# Shaping an antibody Fv against a MaoC-like domain

The target is a bacterial MaoC-like domain-containing protein. Its site spans neighbouring strands, short helical stretches and nearby loops.

Target sequence: MSIKISEYCIEDLYDGLSRRFEFVVTDQMMKNFSNISGDFNPLHINNEYAKLKGFDGVVVYGGLLISQISQIIGMHLPGDNSLWNGLSVNFIKPLMVGQKAIIEAIVVHVSKATSSFKLNIKILHNNVIILKGSAEVVIL

Starting Fv: VH: QVQLQQPGAELVKPGASVKLSCKASGYTFTRSHMNWVKQRPGQGLEWIGNIFPKKGKAHYNEKFKNKATLTVDTSSSTAYMQLSSLTSDDSAVYYCANLKLPFGYWGQGTLVTVSA VL: DIVMTQAAPSVPVTPGESVSISCRSSKSLDDDNDFIRLYWFLQRPGQSPQLLIYRVSNRASGVPDRFSGSGSGTAFTLRISRVEAEDVGVYYCLQAYSDDLTFGAGTKLELK

Predicted starting complex, target first:
Amino acid sequence: MSIKISEYCIEDLYDGLSRRFEFVVTDQMMKNFSNISGDFNPLHINNEYAKLKGFDGVVVYGGLLISQISQIIGMHLPGDNSLWNGLSVNFIKPLMVGQKAIIEAIVVHVSKATSSFKLNIKILHNNVIILKGSAEVVIL
Amino acid sequence: QVQLQQPGAELVKPGASVKLSCKASGYTFTRSHMNWVKQRPGQGLEWIGNIFPKKGKAHYNEKFKNKATLTVDTSSSTAYMQLSSLTSDDSAVYYCANLKLPFGYWGQGTLVTVSA
Amino acid sequence: DIVMTQAAPSVPVTPGESVSISCRSSKSLDDDNDFIRLYWFLQRPGQSPQLLIYRVSNRASGVPDRFSGSGSGTAFTLRISRVEAEDVGVYYCLQAYSDDLTFGAGTKLELK
Repeated sequence: MSIKISEYCIEDLYDGLSRRFEFVVTDQMMKNFSNISGDFNPLHINNEYAKLKGFDGVVVYGGLLISQISQIIGMHLPGDNSLWNGLSVNFIKPLMVGQKAIIEAIVVHVSKATSSFKLNIKILHNNVIILKGSAEVVIL
Repeated sequence: QVQLQQPGAELVKPGASVKLSCKASGYTFTRSHMNWVKQRPGQGLEWIGNIFPKKGKAHYNEKFKNKATLTVDTSSSTAYMQLSSLTSDDSAVYYCANLKLPFGYWGQGTLVTVSA
Repeated sequence: DIVMTQAAPSVPVTPGESVSISCRSSKSLDDDNDFIRLYWFLQRPGQSPQLLIYRVSNRASGVPDRFSGSGSGTAFTLRISRVEAEDVGVYYCLQAYSDDLTFGAGTKLELK
């Protein structure tokens, strides 16, 4: 598998520059995240429990959604030479295991002298916002 | 260790030009903006402009666009600021600075004295 | 240009006291107050400026915890608890939100 890592310098960035990709959270990804996080809450692992609480099935971990933010920053915008410095997120709606999602990151402010910029981030399912956030990234 | 090395002093005559140097070491010179800052005796800090060495692209405070010219020599990791048509108002300490987060590195400053 | 205003040109202080230094910007440095590009520097007598605080409230490496920063919108504060003699100097705020960087005029901390 060829892994492409983007590369930018701070002068290449401009407001509105964006990257996106699609992903699906699988049962195996949920199991892996349970083990590395130690979070075995039944909302994330027991379908019947989640349905009794009013969901369509087990709910994807918020932290697993955040891991996709790590990917878009570290691989795509800006990719190489990135240092993820800060994050602010709100979880708007739950994402169910197996649902198709799109993550989008958009540059909204560039501070050239500090080599830093702000991203607005969204995760969507069927054009409905699942997660909304912002990140600060430094280009090393 | 990051160092920004500047000469200590320059004595120049009114109407002349001077070219100030700032030699960088301890980081990748081409990938950080170099800022220049003026400080008149007993007064505050005033941003002159900066330059991005990889592209040679300078951006200036409007007040200084006809006074200062920023350049770089990437082979020697050195930034330069030329000040033209010097007057007594140009007598000041001039700093170079790298403000890349989370750091803020400053040179020791060059005292420019404009005197007949 | 974004104007940075430090209303007090000097603040006298007795060692061991706490003080606050104010800085105001002419416009908001971020609409949602996330990752605000507001910095504080200290210039001790005869020295170059040194970074104290970045992004409003984060201490630079080696800066004692008696220094703290706060603020949002257009109003920012540097607080120094238990002032020591080595804290004497001029404190400057800087905005790096714009490509045209601007400093406040400075606030001199003086021992009584």

Numbering is sequential along each chain. The structures are predictions, and every binding outcome is computed from them rather than measured. Each design modifies the incumbent, the best design so far, and is compared with it.

## Design 1

What happens to binding with light-chain R37Y and Y97N? It probably improves, making this the incumbent.

In CDR-L1, Y37 trades arginine's salt bridge with target E136 for a hydrogen bond and lies against H109, S111, T114 and S116. In CDR-L3, N97 keeps its backbone hydrogen bond to target H109. Broader packing may outweigh the salt bridges that light-chain D30 and D32 lose with target K118, though neither replacement is tested alone here.

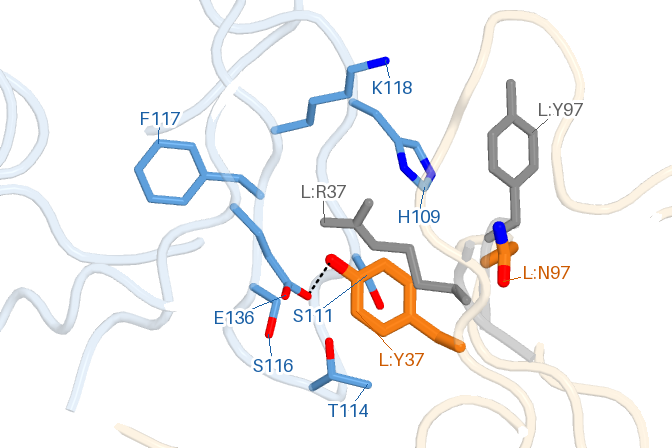
Light-chain R37Y and Y97N near target H109, S116 and E136, with old side chains gray, new ones orange and target residues blue. Throughout, dashed lines are the polar contacts of just the one model drawn; the text counts only contacts that most of the models share.

## Design 2

Is light-chain F35H expected to increase affinity? No, a decrease is expected.

F35 in CDR-L1 rests against target K118, A135 and E136. Histidine adds a hydrogen bond to E136 but leaves A135, and light-chain N97 loses target H109. The polar bond apparently cannot repay the lost packing.

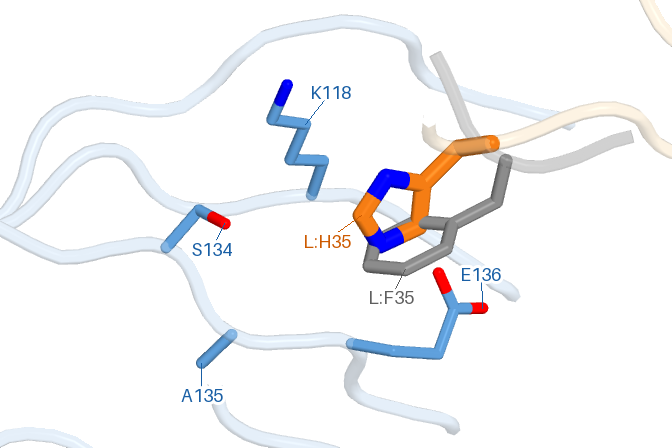
Light-chain F35H beside target K118, A135 and E136.

## Design 3

Is the interaction likely to be reinforced by heavy-chain G104K? No, it is likely undermined.

Neither residue at this CDR-H3 position consistently touches the target. Yet heavy-chain L101 and light-chain Y37 lose target T114, even as heavy-chain K100 reaches it. Glycine may permit a loop shape that lysine disfavors.

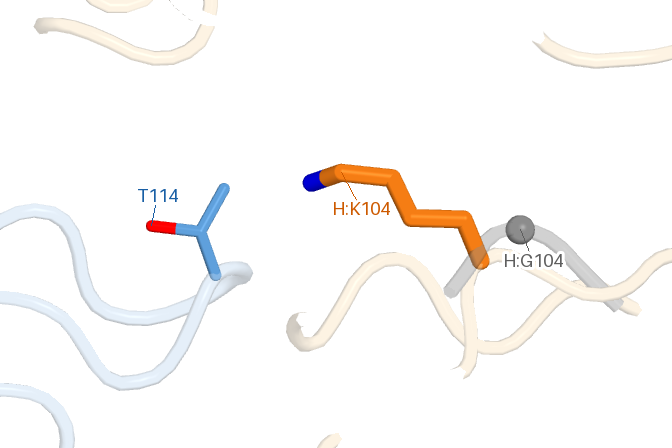
Heavy-chain G104K with target T114.

## Design 4

Do heavy-chain L101R and light-chain F35V help, hurt or make no difference? They are predicted to hurt.

L101 in CDR-H3 makes a backbone-to-backbone hydrogen bond with target T114, which arginine only grazes. The smaller V35 gives up target A135. Either loss could contribute.

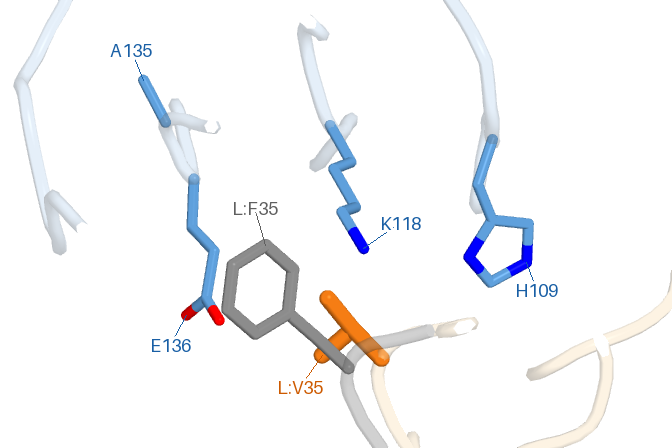
Light-chain F35V near target K118, A135 and E136.

## Design 5

Do heavy-chain K100F and light-chain D34N reduce affinity? No, the prediction stays about level, and the incumbent stands.

K100 in CDR-H3 touches target S115 and L140 and hydrogen-bonds to the I139 backbone, whereas phenylalanine merely brushes the surface. N34, like aspartate, sits against target H109. The lysine's contacts seem dispensable, unless other changes compensate.

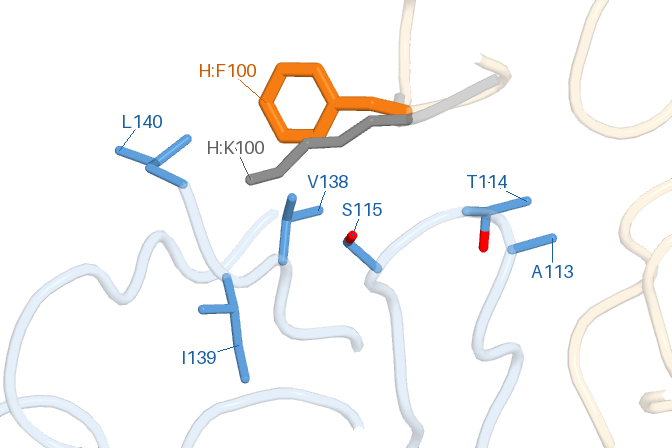
Heavy-chain K100F near target S115, I139 and L140.

## Design 6

What is the verdict on light-chain D34S and Y37W? The pair is predicted to be detrimental.

S34 replaces packing against target H109 with a hydrogen bond. W37 reaches target F117 and hydrogen-bonds to S116, but abandons E136. The larger ring may fit less well, although the serine could also be responsible.

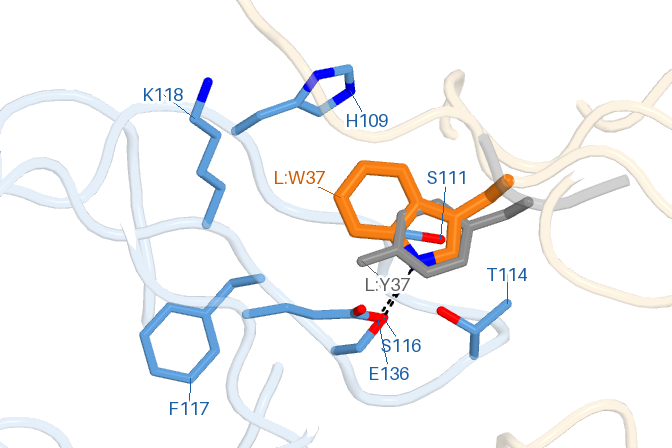
Light-chain Y37W among target S116, F117 and E136.

## Design 7

What happens to binding with light-chain R55Q? It probably stays about level, so the incumbent remains.

In CDR-L2, arginine's salt bridge with target E136 becomes a glutamine hydrogen bond, while light-chain Y37 switches its hydrogen bond from E136 to S116. A neutral donor appears sufficient here.

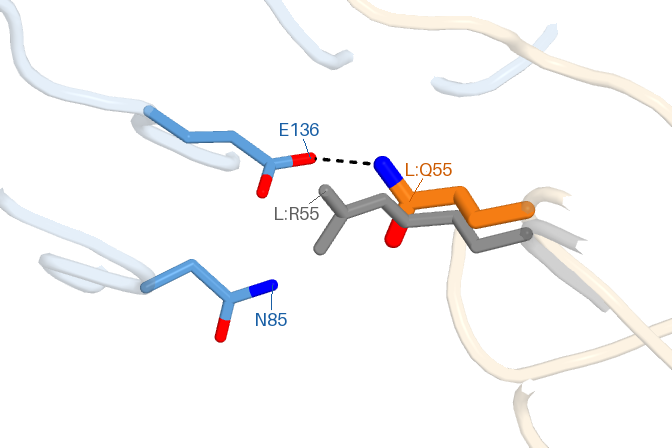
Light-chain R55Q near target N85 and E136.

## Design 8

Is heavy-chain L99Q expected to increase affinity? No, a large decrease is expected.

L99 in CDR-H3 only skims target A113 and T114, yet with glutamine the complex cannot be placed reliably. Such light contact does not explain the result. Leucine may support the loop through hydrophobic packing that an amide cannot supply.

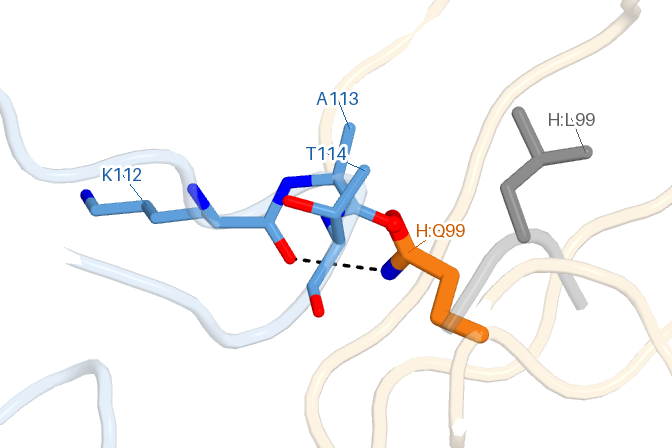
Heavy-chain L99Q near target K112, A113 and T114.

## Design 9

Are heavy-chain F52V and light-chain Y37W likely to reinforce the interaction? No, they likely undermine it severely.

No dependable binding arrangement emerges. In the incumbent, F52 in CDR-H2 covers target C9, I10 and E11, a span that valine would struggle to match. W37 still allows a modelled complex in design 6, which casts suspicion on F52V without isolating it.

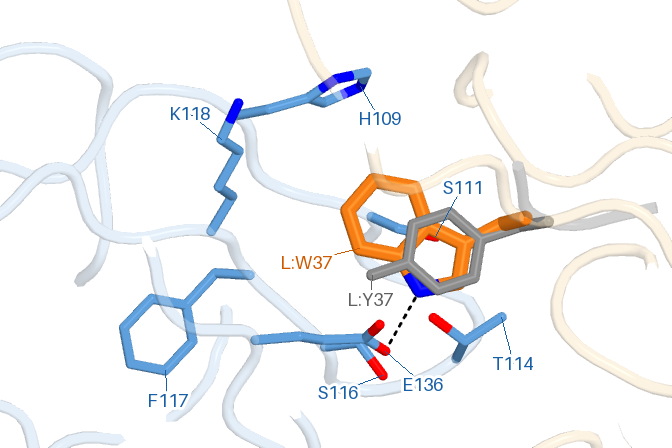
Light-chain Y37W with target H109, S116 and E136.

## Design 10

Does light-chain F35K help, hurt or make no difference? It is predicted to hurt.

Lysine forms a salt bridge with target E136 but loses phenylalanine's contacts with K118 and A135. Histidine, valine and lysine all forfeit A135, suggesting that this spot suits a broad nonpolar ring.

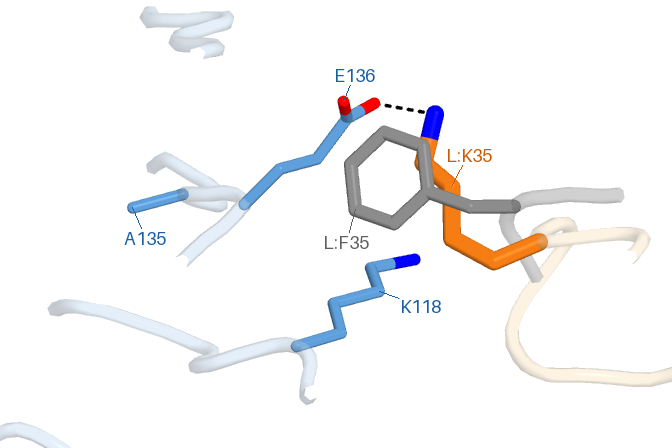
Light-chain F35K beside target K118, A135 and E136.

## Design 11

Do heavy-chain P102Q and light-chain N33D reduce affinity? No, they are predicted to raise it, and this becomes the incumbent.

Position 102 in CDR-H3 has no persistent target contact before or after. In CDR-L1, D33 keeps asparagine's backbone hydrogen bond to target K118. The contacts offer little explanation. Aspartate's charge may complement K118, or removing proline may relax CDR-H3.

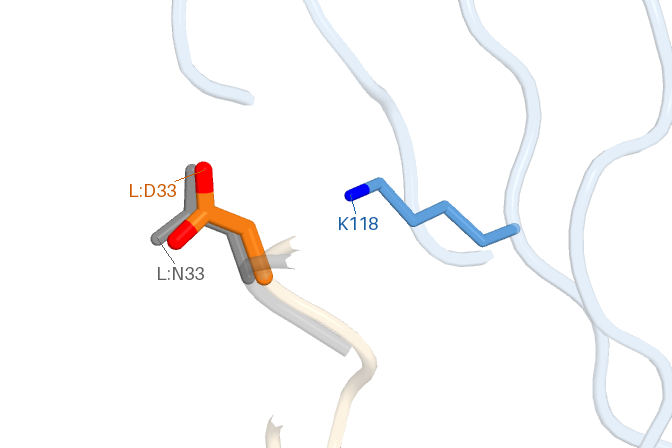
Light-chain N33D beside target K118.

## Design 12

What is the verdict on heavy-chain L99R and light-chain Y37T? They are predicted to be highly detrimental.

The binder's placement becomes uncertain. Arginine puts a charge where glutamine already fares badly, and threonine is probably too short to reproduce tyrosine's reach from target H109 to E136. Their separate effects are unknown.

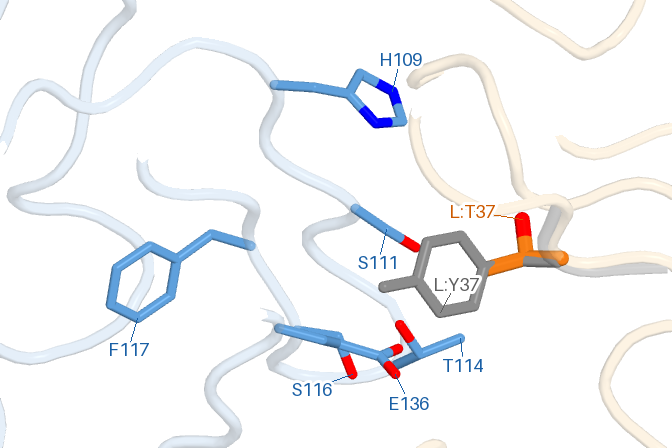
Light-chain Y37T, laid onto the earlier design's pose, near target H109, S116 and E136.

## Design 13

What happens to binding with heavy-chain N35D and L101F? It probably deteriorates.

Position 35 in CDR-H1 only brushes target A113 either way. F101 keeps leucine's contacts with target T114 and V138 and adds L83 and N85, while light-chain D34 loses target H109. The ring may crowd the interface, or the new charge may be poorly accommodated.

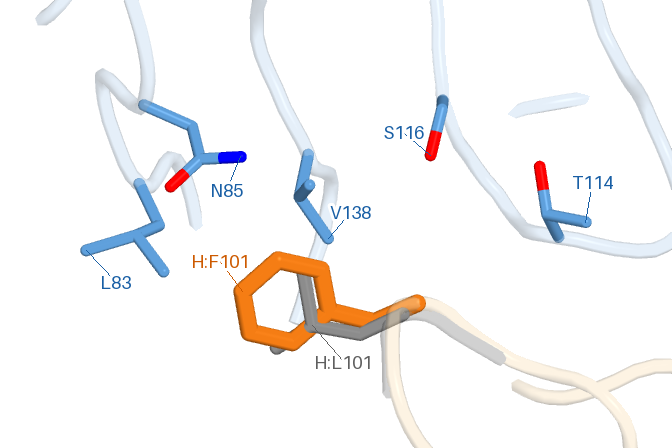
Heavy-chain L101F among target L83, N85, T114 and V138.

## Design 14

Is light-chain N97Y expected to increase affinity? No, a decrease is expected.

Restoring tyrosine preserves this position's contacts with target H109. However, light-chain D33, D34 and Y37 lose their contacts with target K118, H109 and T114, respectively. The smaller asparagine may let CDR-L1 settle better, suggesting that it contributes to design 1's predicted gain.

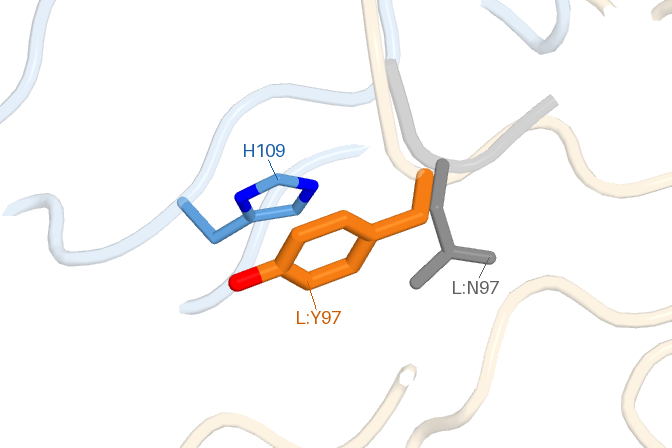
Light-chain N97Y beside target H109.

## Design 15

Is the interaction likely to be reinforced by light-chain D33F? No, it is likely undermined severely.

Phenylalanine lies against target S88 and K118, but the backbone hydrogen bond to K118 disappears, as does light-chain D34's contact with target H109. Asparagine and aspartate both keep that bond, so a small polar residue may hold the loop in a suitable shape.

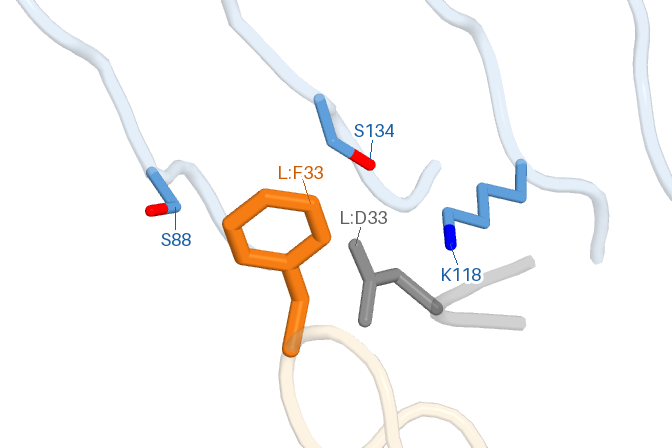
Light-chain D33F near target S88 and K118, with the old binder laid onto the new pose.

## Design 16

Does heavy-chain S32H help, hurt or make no difference? It is predicted to help, giving a new incumbent.

Serine in CDR-H1 has no lasting target contact. Histidine hydrogen-bonds to target S115 and nestles against I139 and L140, while heavy-chain K100 relinquishes S115 and I139. A polar ring seems well suited to this mix of hydroxyl and hydrophobic groups.

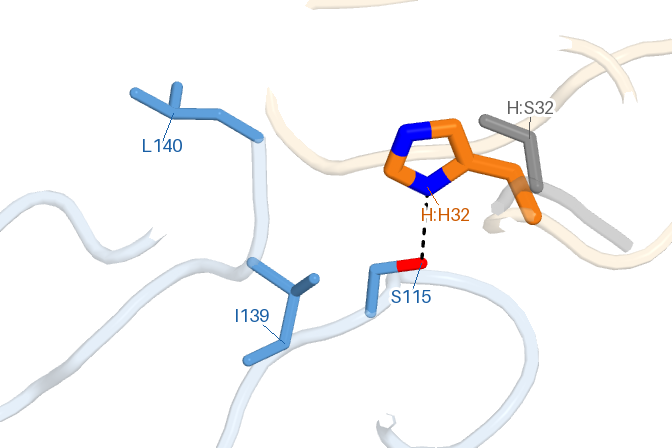
Heavy-chain S32H beside target S115, I139 and L140.

## What this target wants from a binder

Design 16 is the overall best, with a confidently modelled interface and far better predicted binding than the start. It carries heavy-chain S32H and P102Q and light-chain N33D, R37Y and Y97N.

Final Fv: VH: QVQLQQPGAELVKPGASVKLSCKASGYTFTRHHMNWVKQRPGQGLEWIGNIFPKKGKAHYNEKFKNKATLTVDTSSSTAYMQLSSLTSDDSAVYYCANLKLQFGYWGQGTLVTVSA VL: DIVMTQAAPSVPVTPGESVSISCRSSKSLDDDDDFIYLYWFLQRPGQSPQLLIYRVSNRASGVPDRFSGSGSGTAFTLRISRVEAEDVGVYYCLQANSDDLTFGAGTKLELK

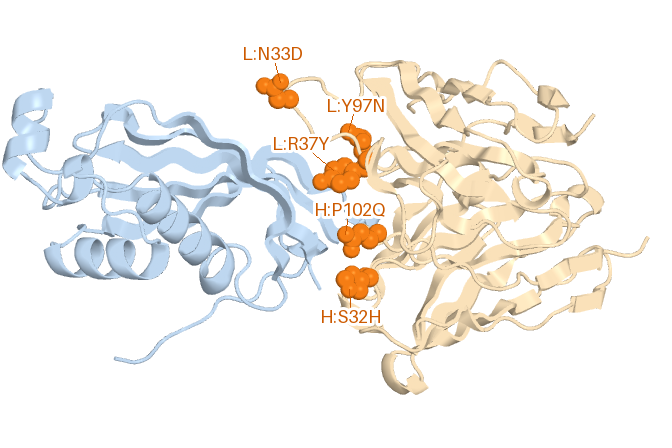
The final complex, with the target pale blue, the binder pale orange and side chains that differ from the start as orange spheres.

On the light chain, the predictions favor Y37 across target H109 to S116, with its hydroxyl reaching E136, and nonpolar F35 over K118, A135 and E136. They also favor a small polar residue at 33, compact N97 beside target H109, and either arginine or glutamine at 55 facing target E136.

On the heavy chain, they favor H32 against target S115, I139 and L140, and a CDR-H3 with hydrophobic L99 and flexible G104. Less certain, because they come from paired replacements, are F52 over target C9 to E11, Q102, and L101 with its backbone bond to target T114. Heavy-chain H33, K55 and K57 engage target E11 or D12 but remain untested.

The predictions argue against polar residues at heavy-chain 99, bulky rings at light-chain 33 or 97, and trading light-chain F35's packing for a hydrogen bond or salt bridge.